A tyrosine sits midway along a loop of the PAAR domain-containing protein from Burkholderia vietnamiensis, with a proline and a glutamate just before it and glycines and an arginine just after. The loop offers a binder rings to lean on, charges to complement and backbone to hydrogen-bond with.

The target: MGRTSCDRDSIFNAGNDHSFAVNACDHPWNRPPKPSRRTYNRRTFVSRRPYIRNADRTNVGGRVEAPERKDMLDGRIAAYEDDPVWCPECNTYGRIGCTGQRLPEYGRGGKRPALADDVCVCECRPYPVLIPSQTTSFSGR

The starting design, a 79-residue minibinder: GIIYDLRIIFNLNDGDARTYEFEIDDDGNPIVVEISNDADGREQRRKAEFTPEEAAEVARIFAETMPHFREYLEELAAR

Computed backbone of the complex, before any changes:
Amino acid sequence: MGRTSCDRDSIFNAGNDHSFAVNACDHPWNRPPKPSRRTYNRRTFVSRRPYIRNADRTNVGGRVEAPERKDMLDGRIAAYEDDPVWCPECNTYGRIGCTGQRLPEYGRGGKRPALADDVCVCECRPYPVLIPSQTTSFSGR
Amino acid sequence: GIIYDLRIIFNLNDGDARTYEFEIDDDGNPIVVEISNDADGREQRRKAEFTPEEAAEVARIFAETMPHFREYLEELAAR
Repeated sequence: MGRTSCDRDSIFNAGNDHSFAVNACDHPWNRPPKPSRRTYNRRTFVSRRPYIRNADRTNVGGRVEAPERKDMLDGRIAAYEDDPVWCPECNTYGRIGCTGQRLPEYGRGGKRPALADDVCVCECRPYPVLIPSQTTSFSGR
Repeated sequence: GIIYDLRIIFNLNDGDARTYEFEIDDDGNPIVVEISNDADGREQRRKAEFTPEEAAEVARIFAETMPHFREYLEELAAR
């Protein structure tokens, strides 16, 4: 019952005070040094891939059926990872599967945006690919 | 400034979804930068301007995306 040395204050003091916070500039000491550039990488190249929207087709005549959300692209709902895709070849719904090289982009709830050449995960082999209906909004270069 | 290699896509208002990144400016202040492409396909970066209500919603969206964002920041800090 008297094992106070096992209960360190550092454990519960580290709970809500994350050392990973990005507010280093809020320190009260003498003017802190400016944060240095940590992750500027000009070598990363990711090919241009247009965003997928609701009603975009697959190469087998399927249709992306993005659920209602605020995120729009030129009047259509933007599509994201796991959104339903009707597949006429399987006569059932699949879901958007994200494939290929991409920038680390995320929408609400942590889902990745669907891009051209992402797939409909269903029973087809190979998986059908998504075809964009626009090319002016894109990820990459 | 510090640029976190993590982009979040959302729409605060009517209109098209936009891409944002979190950054620490040269004075050490947290800011949000909007990412867009010009007519030549070159990436453009502009400090986002939010009302107080919009800033609160932006903070909520970043926190909602948190598993990927927090994990990424922890990895950078460990370097």

Every structure and binding effect described here is computed, and none is measured. The starting design has no reliably predicted placement on the target.

## Mutant 1: the second strand

With p.Thr19His, the modelled interaction is essentially unchanged. The binder's new imidazole rests against target Tyr51, but this ring contact brings no clear benefit, and the substitution is dropped.

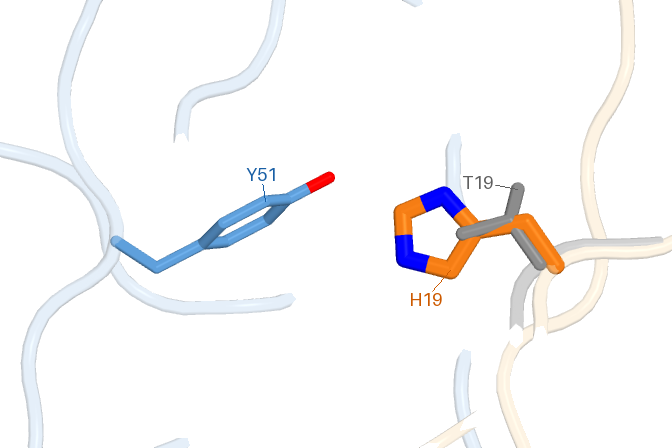
p.Thr19His beside target Tyr51, with the old side chain gray, the new one orange and target residues blue. In every panel, a dashed line is a polar contact in that particular model; the text goes by what most predictions agree on, which may be fewer bonds.

## Mutant 2: the first strand and a loop

The pair p.Ile9Val/p.Asp26Glu weakens the modelled interaction. It shortens a hydrophobic strand residue and lengthens an acidic loop residue. Neither this mutant nor its parent docks convincingly, so contacts cannot explain the decline. The starting design stays.

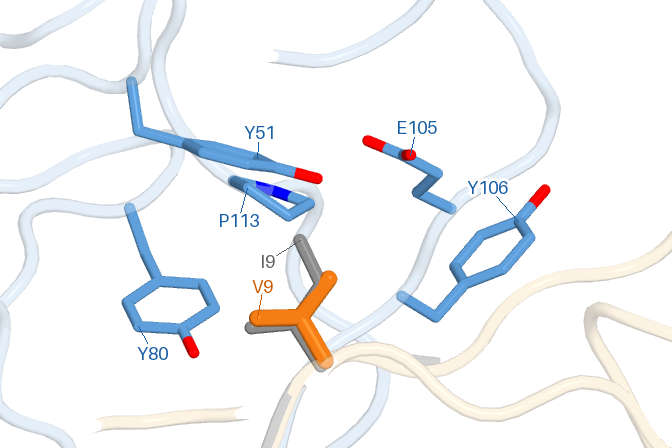
p.Ile9Val with target Tyr51, Tyr80, Glu105, Tyr106 and Pro113.

## Mutant 3: the third strand

On its own, p.Asn37His makes the modelled interaction stronger. The binder now has a credible placement, with its His37 against target Phe138. A flat imidazole plausibly meets that aromatic ring better than a small amide can. This becomes the best design so far.

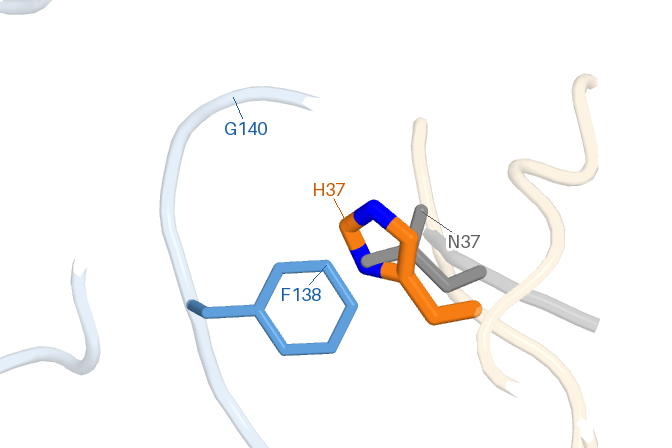
p.Asn37His with target Phe138 and Gly140.

## Mutant 4: loop, strand and helix

The modelled interaction strengthens with p.Ile2Ser/p.Ile9Leu/p.Tyr72Phe, and all three are kept. On the binder's helix, Phe72 settles against target Pro104, whereas the tyrosine had no consistent partner. Proline's nonpolar ring suits an aromatic face.

Binder Leu9 keeps isoleucine's contacts with target Tyr51 and Pro113 and its backbone pairing with Tyr106, but leaves Glu105. The binder's Ser2 only grazes the target. As the binder repositions, its Asp5 and Glu21 form salt bridges with target Arg141, so the gain has several possible sources.

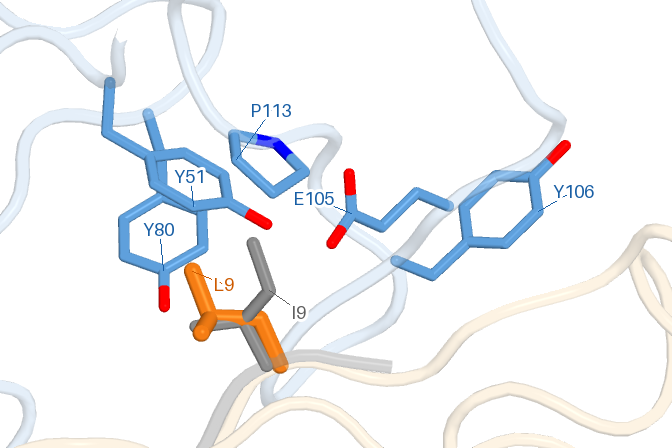
p.Ile9Leu with target Tyr51, Glu105, Tyr106 and Pro113.

## Mutant 5: two strands and the helix

Under p.Asn29Trp/p.Arg42Tyr/p.Glu64His, the modelled interaction gets weaker, and the set is discarded. None of the new rings finds a lasting partner. Binder Glu64 had rested against target Gly109 and hydrogen-bonded to its backbone. Losing that is a plausible cost, although the binder also moves and brings its Arg45 near the like-charged target Arg43.

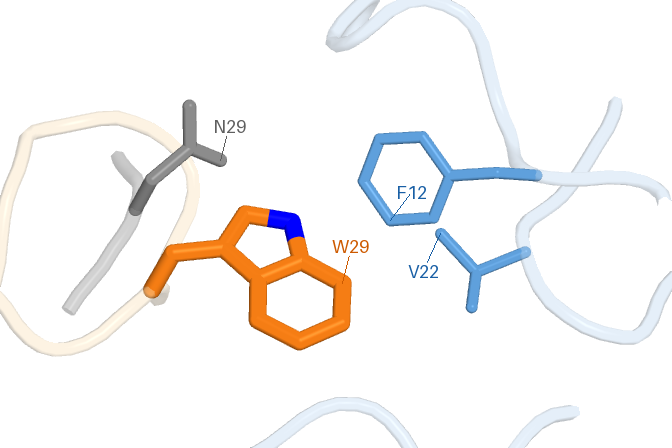
p.Asn29Trp with target Phe12 and Val22.

## Mutant 6: a loop and the helix

Adding p.Ala17Leu/p.Phe69Tyr gives a stronger modelled interaction and a new best design so far. Like the alanine before it, binder Leu17 touches target Asp71 and pairs backbones with Met72, now with more nonpolar surface to offer.

Binder Tyr69 reaches target Pro104, which the phenylalanine did not reliably do, while binder Leu6 leaves that proline in the adjusted pose. Either substitution could be responsible for the gain.

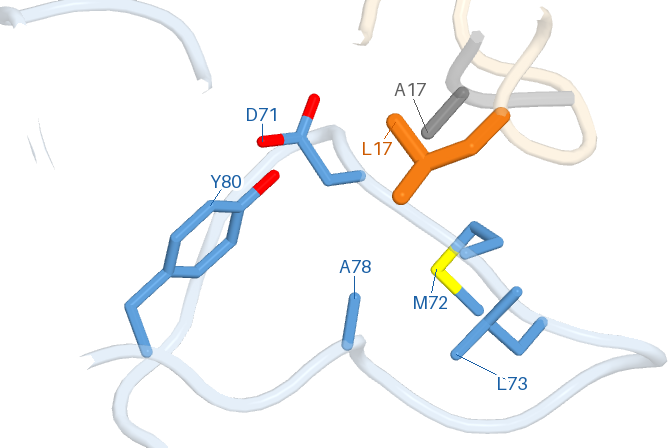
p.Ala17Leu with target Asp71, Met72 and Leu73.

## Mutant 7: in and before the first strand

The modelled interaction becomes far weaker with p.Tyr4Phe/p.Ile8Thr/p.Leu9Phe, which is set aside. No dependable placement survives. Binder Tyr4 had hydrogen-bonded to the backbone of target Trp29 and Asn30, which a phenylalanine side chain cannot do. Binder Phe9 may be too bulky for leucine's place by target Tyr51 and Pro113, and Thr8 makes the strand more polar. Their effects cannot be separated.

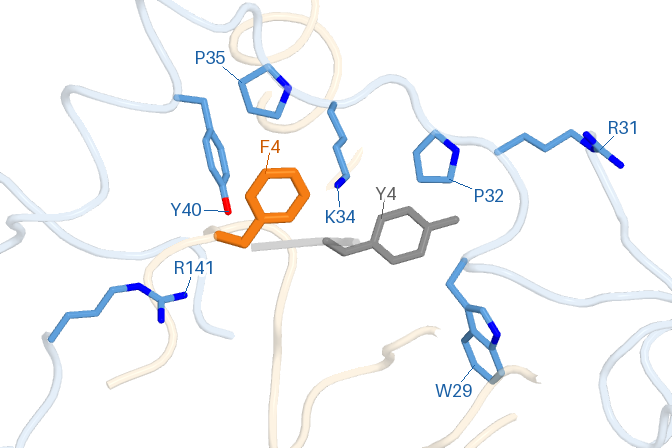
p.Tyr4Phe laid onto the earlier pose, with target Trp29, Pro32 and Tyr40.

## Mutant 8: a loop and two strands

With p.Ile3Val/p.Leu9Val/p.Glu43Arg, the modelled interaction weakens sharply. Binder Val9 still pairs with the backbone of target Tyr106 but loses Tyr51, perhaps for lack of reach. The charge reversal puts binder Arg43 near target Arg141, where repulsion is likely. The binder's Val3 stays peripheral. New contacts elsewhere in the altered pose do not compensate, and nothing is kept.

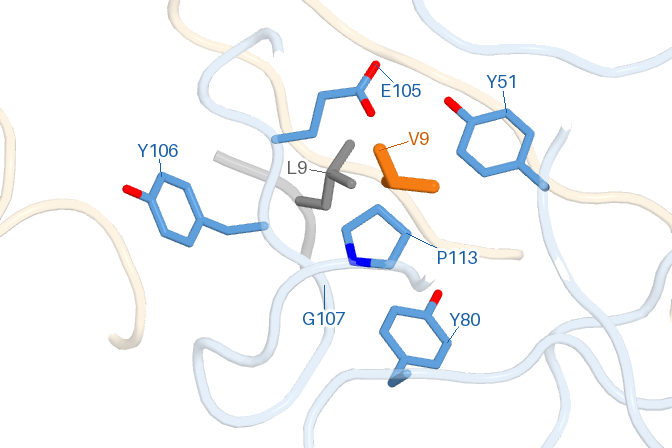
p.Leu9Val with target Tyr51, Tyr80, Glu105, Tyr106 and Pro113.

## Mutant 9: two helix positions

A stronger modelled interaction follows p.Ile61Met/p.Leu76Val, and both carry forward. Binder Ile61 only brushed target Arg108, whereas the longer, flexible methionine lies along Gly107 and Arg108. Binder Val76 gives up leucine's contact with target Arg43. The binder also resettles, bringing its Leu9 against target Glu105, so methionine's reach is just one possible explanation.

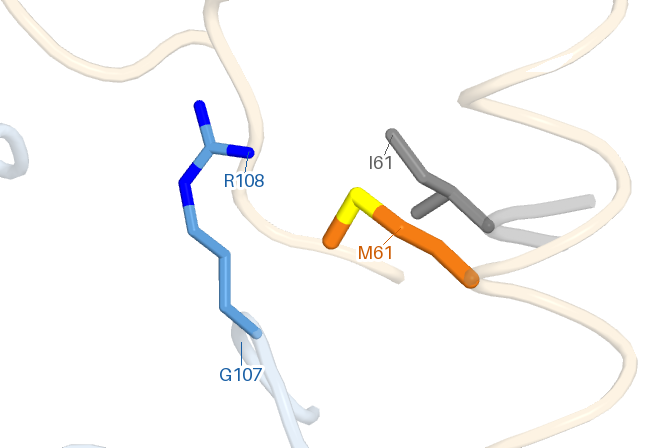
p.Ile61Met with target Gly107 and Arg108.

## Mutant 10: the first strand and its flanks

The combination p.Tyr4Asp/p.Ile8Val/p.Asn11Asp leaves the modelled interaction much weaker and is not retained. Locally, little looks amiss: binder Asp4 gains a hydrogen bond to target Arg43, Val8 still skims target Tyr106, and Asp11 adds bonds to target Asp71 and Met72.

The cost may lie in the binder's overall movement. Its Phe10 leaves target Arg108, its Asp16 leaves Leu73, and its His68 loses a hydrogen bond to Tyr106.

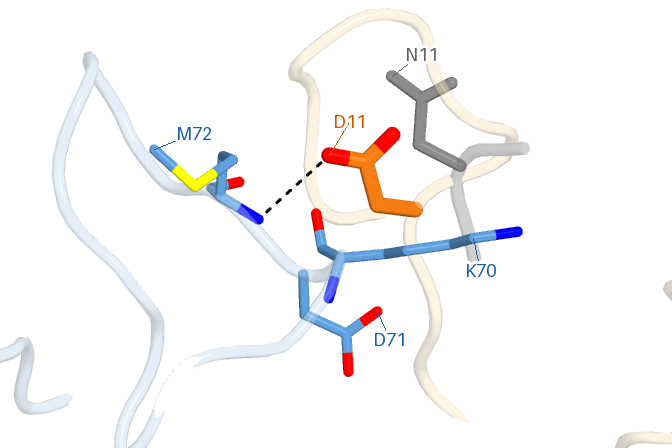
p.Asn11Asp with target Lys70, Asp71 and Met72.

## Mutant 11: the fourth strand and the helix

For p.Glu43Phe/p.Tyr69Asp/p.Leu73Ala, the modelled interaction is far weaker, and the best design so far stands. The binder can no longer be placed with confidence. It gives up both the salt bridge from its Glu43 to target Arg141 and the ring that its Tyr69 laid on target Pro104. Binder Leu73 had no regular target partner, though trimming it might loosen the binder's own fold.

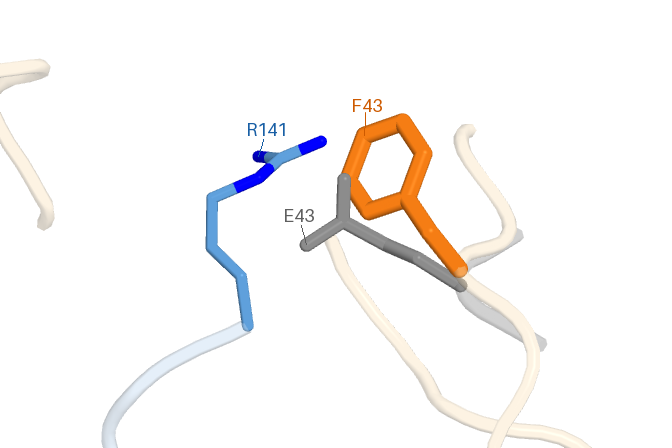
p.Glu43Phe laid onto the earlier pose, with target Arg141.

## Mutant 12: two loop positions

Introducing p.Tyr4Asp/p.Asn13Gly weakens the modelled interaction, so neither is adopted. Both binder positions have little or no target contact before or after. The damage appears indirect: the binder moves, its Thr65 and His68 lose contacts with target Tyr106, and its Tyr69 leaves Pro104. Glycine's flexibility might contribute.

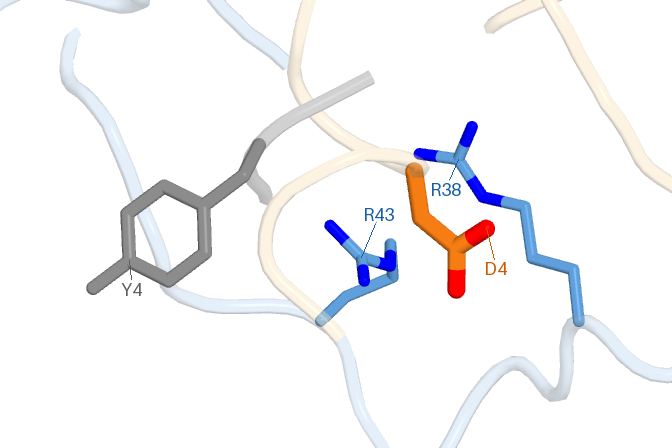
p.Tyr4Asp with target Arg38 and Arg43.

## Mutant 13: two charges and an alanine

The modelled interaction grows stronger with p.Arg45Glu/p.Met61Arg/p.Thr65Ala, making this the best design so far. Binder Arg45 had sat near target Arg43 and Arg141. Glutamate forms no lasting contact there but presumably relieves the repulsion.

Binder Ala65 keeps threonine's contact with target Tyr106 using a smaller, helix-friendly side chain. Binder Arg61 lies against target Arg108 despite their like charges, and may simply be tolerated. In the new pose, binder Asp14 gains a salt bridge to target Lys70, while binder Glu57 loses one to Arg108.

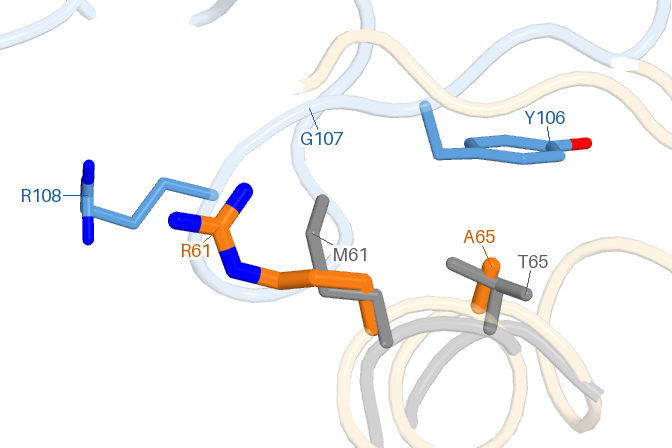
p.Met61Arg and p.Thr65Ala with target Tyr106, Gly107 and Arg108.

## Mutant 14: the first strand and the helix

With p.Leu9Ile/p.Tyr69His, the modelled interaction weakens greatly, and both are discarded. The mutant has no trustworthy placement. Binder Leu9 had fitted against target Tyr51, Glu105 and Pro113, and binder Tyr69 against Pro104. Isoleucine served at position 9 in an earlier docked design, which casts some suspicion on the smaller, more polar histidine, but neither is tested alone.

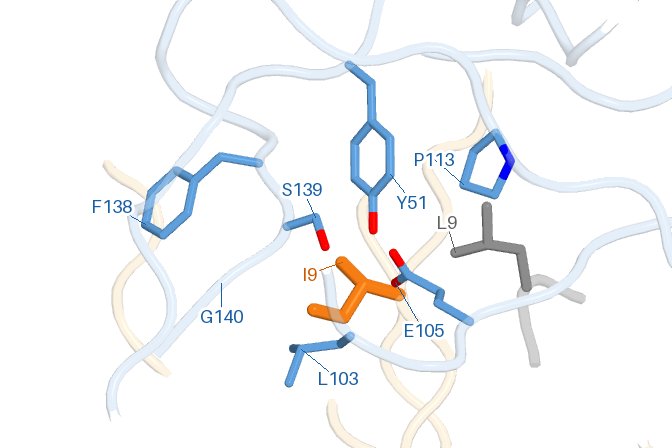
p.Leu9Ile laid onto the earlier pose, with target Tyr51, Glu105 and Pro113.

## Mutant 15: the loop after the first strand

By itself, p.Asn11Asp leaves the modelled interaction about as strong as before. The binder residue trades a hydrogen bond with target Arg108 for contact with Asp71 and a bond to the Met72 backbone. The exchange looks roughly even, and asparagine stays.

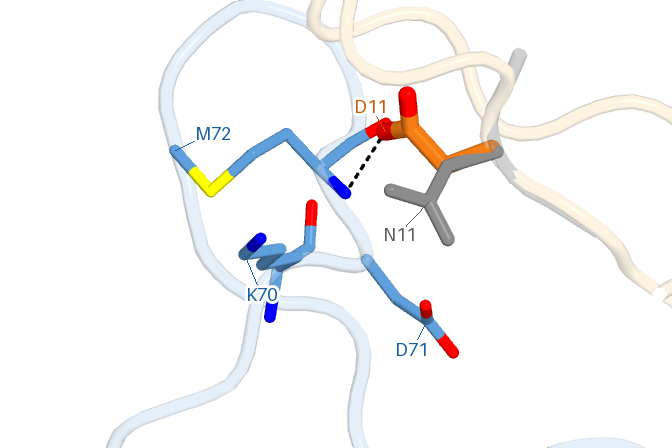
p.Asn11Asp with target Lys70, Asp71 and Met72.

## Mutant 16: a pair of aspartates

The modelled interaction holds about level with p.Tyr4Asp/p.Asn11Asp, which is not carried forward. Binder Tyr4 had nestled against target Thr44, Leu103 and Pro104. Aspartate keeps the latter two, hydrogen-bonds to Thr44 and forms a salt bridge with Arg141. Binder Asp11 again turns toward target Asp71 and Met72.

Losses elsewhere, including binder Leu9's contact with target Glu105, may offset the gains. Both aspartates also appeared in mutant 10, so its decline probably depended on Val8 or on the different parent design.

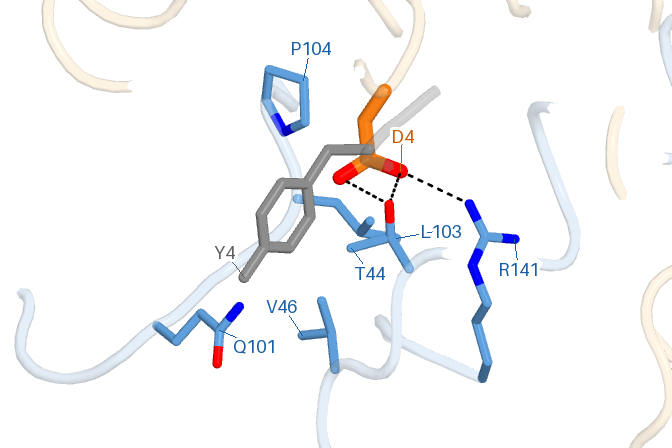
p.Tyr4Asp with target Thr44, Leu103, Pro104 and Arg141.

## The resulting design and its lessons

Mutant 13 is the best design overall, with a confidently predicted interface and a far stronger modelled interaction than the start.

Its sequence: GSIYDLRILFNLNDGDLRTYEFEIDDDGNPIVVEISHDADGREQERKAEFTPEEAAEVARRFAEAMPHYREFLEEVAAR

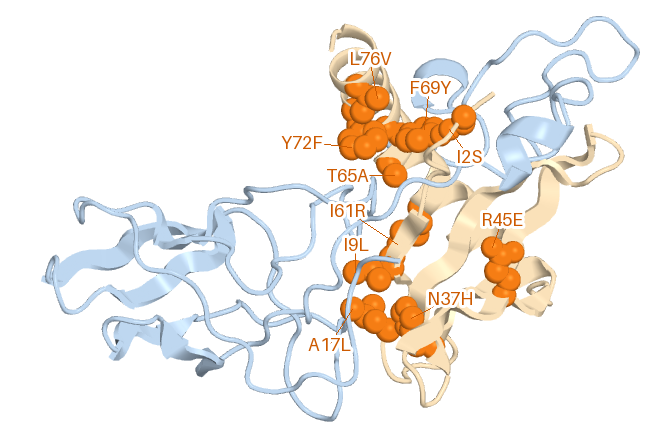
The final complex, with the target pale blue, the binder pale orange and side chains that differ from the start as orange spheres.

The predictions favor a binder that holds the target's Pro104 to Gly110 loop with both a strand and a helix. On the strand, binder Arg7 and Leu9 pair with the loop's backbone, and leucine supplies a medium-sized hydrophobic side chain for target Tyr51 and Pro113. On the helix, the favored arrangement has aromatic rings at 69 and 72 against target Pro104, a small residue at 65 and His68 against target Tyr106, and Glu64 bonding to the target's Gly109 backbone.

Around this core, the models favor histidine at binder position 37 for target Phe138, the only gain traced to a single substitution. Binder Leu17 pairs with the backbone of target Met72, and binder Asp14 complements target Lys70. Binder positions 4 and 11 can accept aspartate in the final design.

The predictions argue against positive charge at binder positions 43 and 45 near target Arg141, replacing Glu64, exchanging Tyr69 for aspartate or histidine, and putting valine or phenylalanine at 9. Each of these warnings comes from combined substitutions and remains an inference.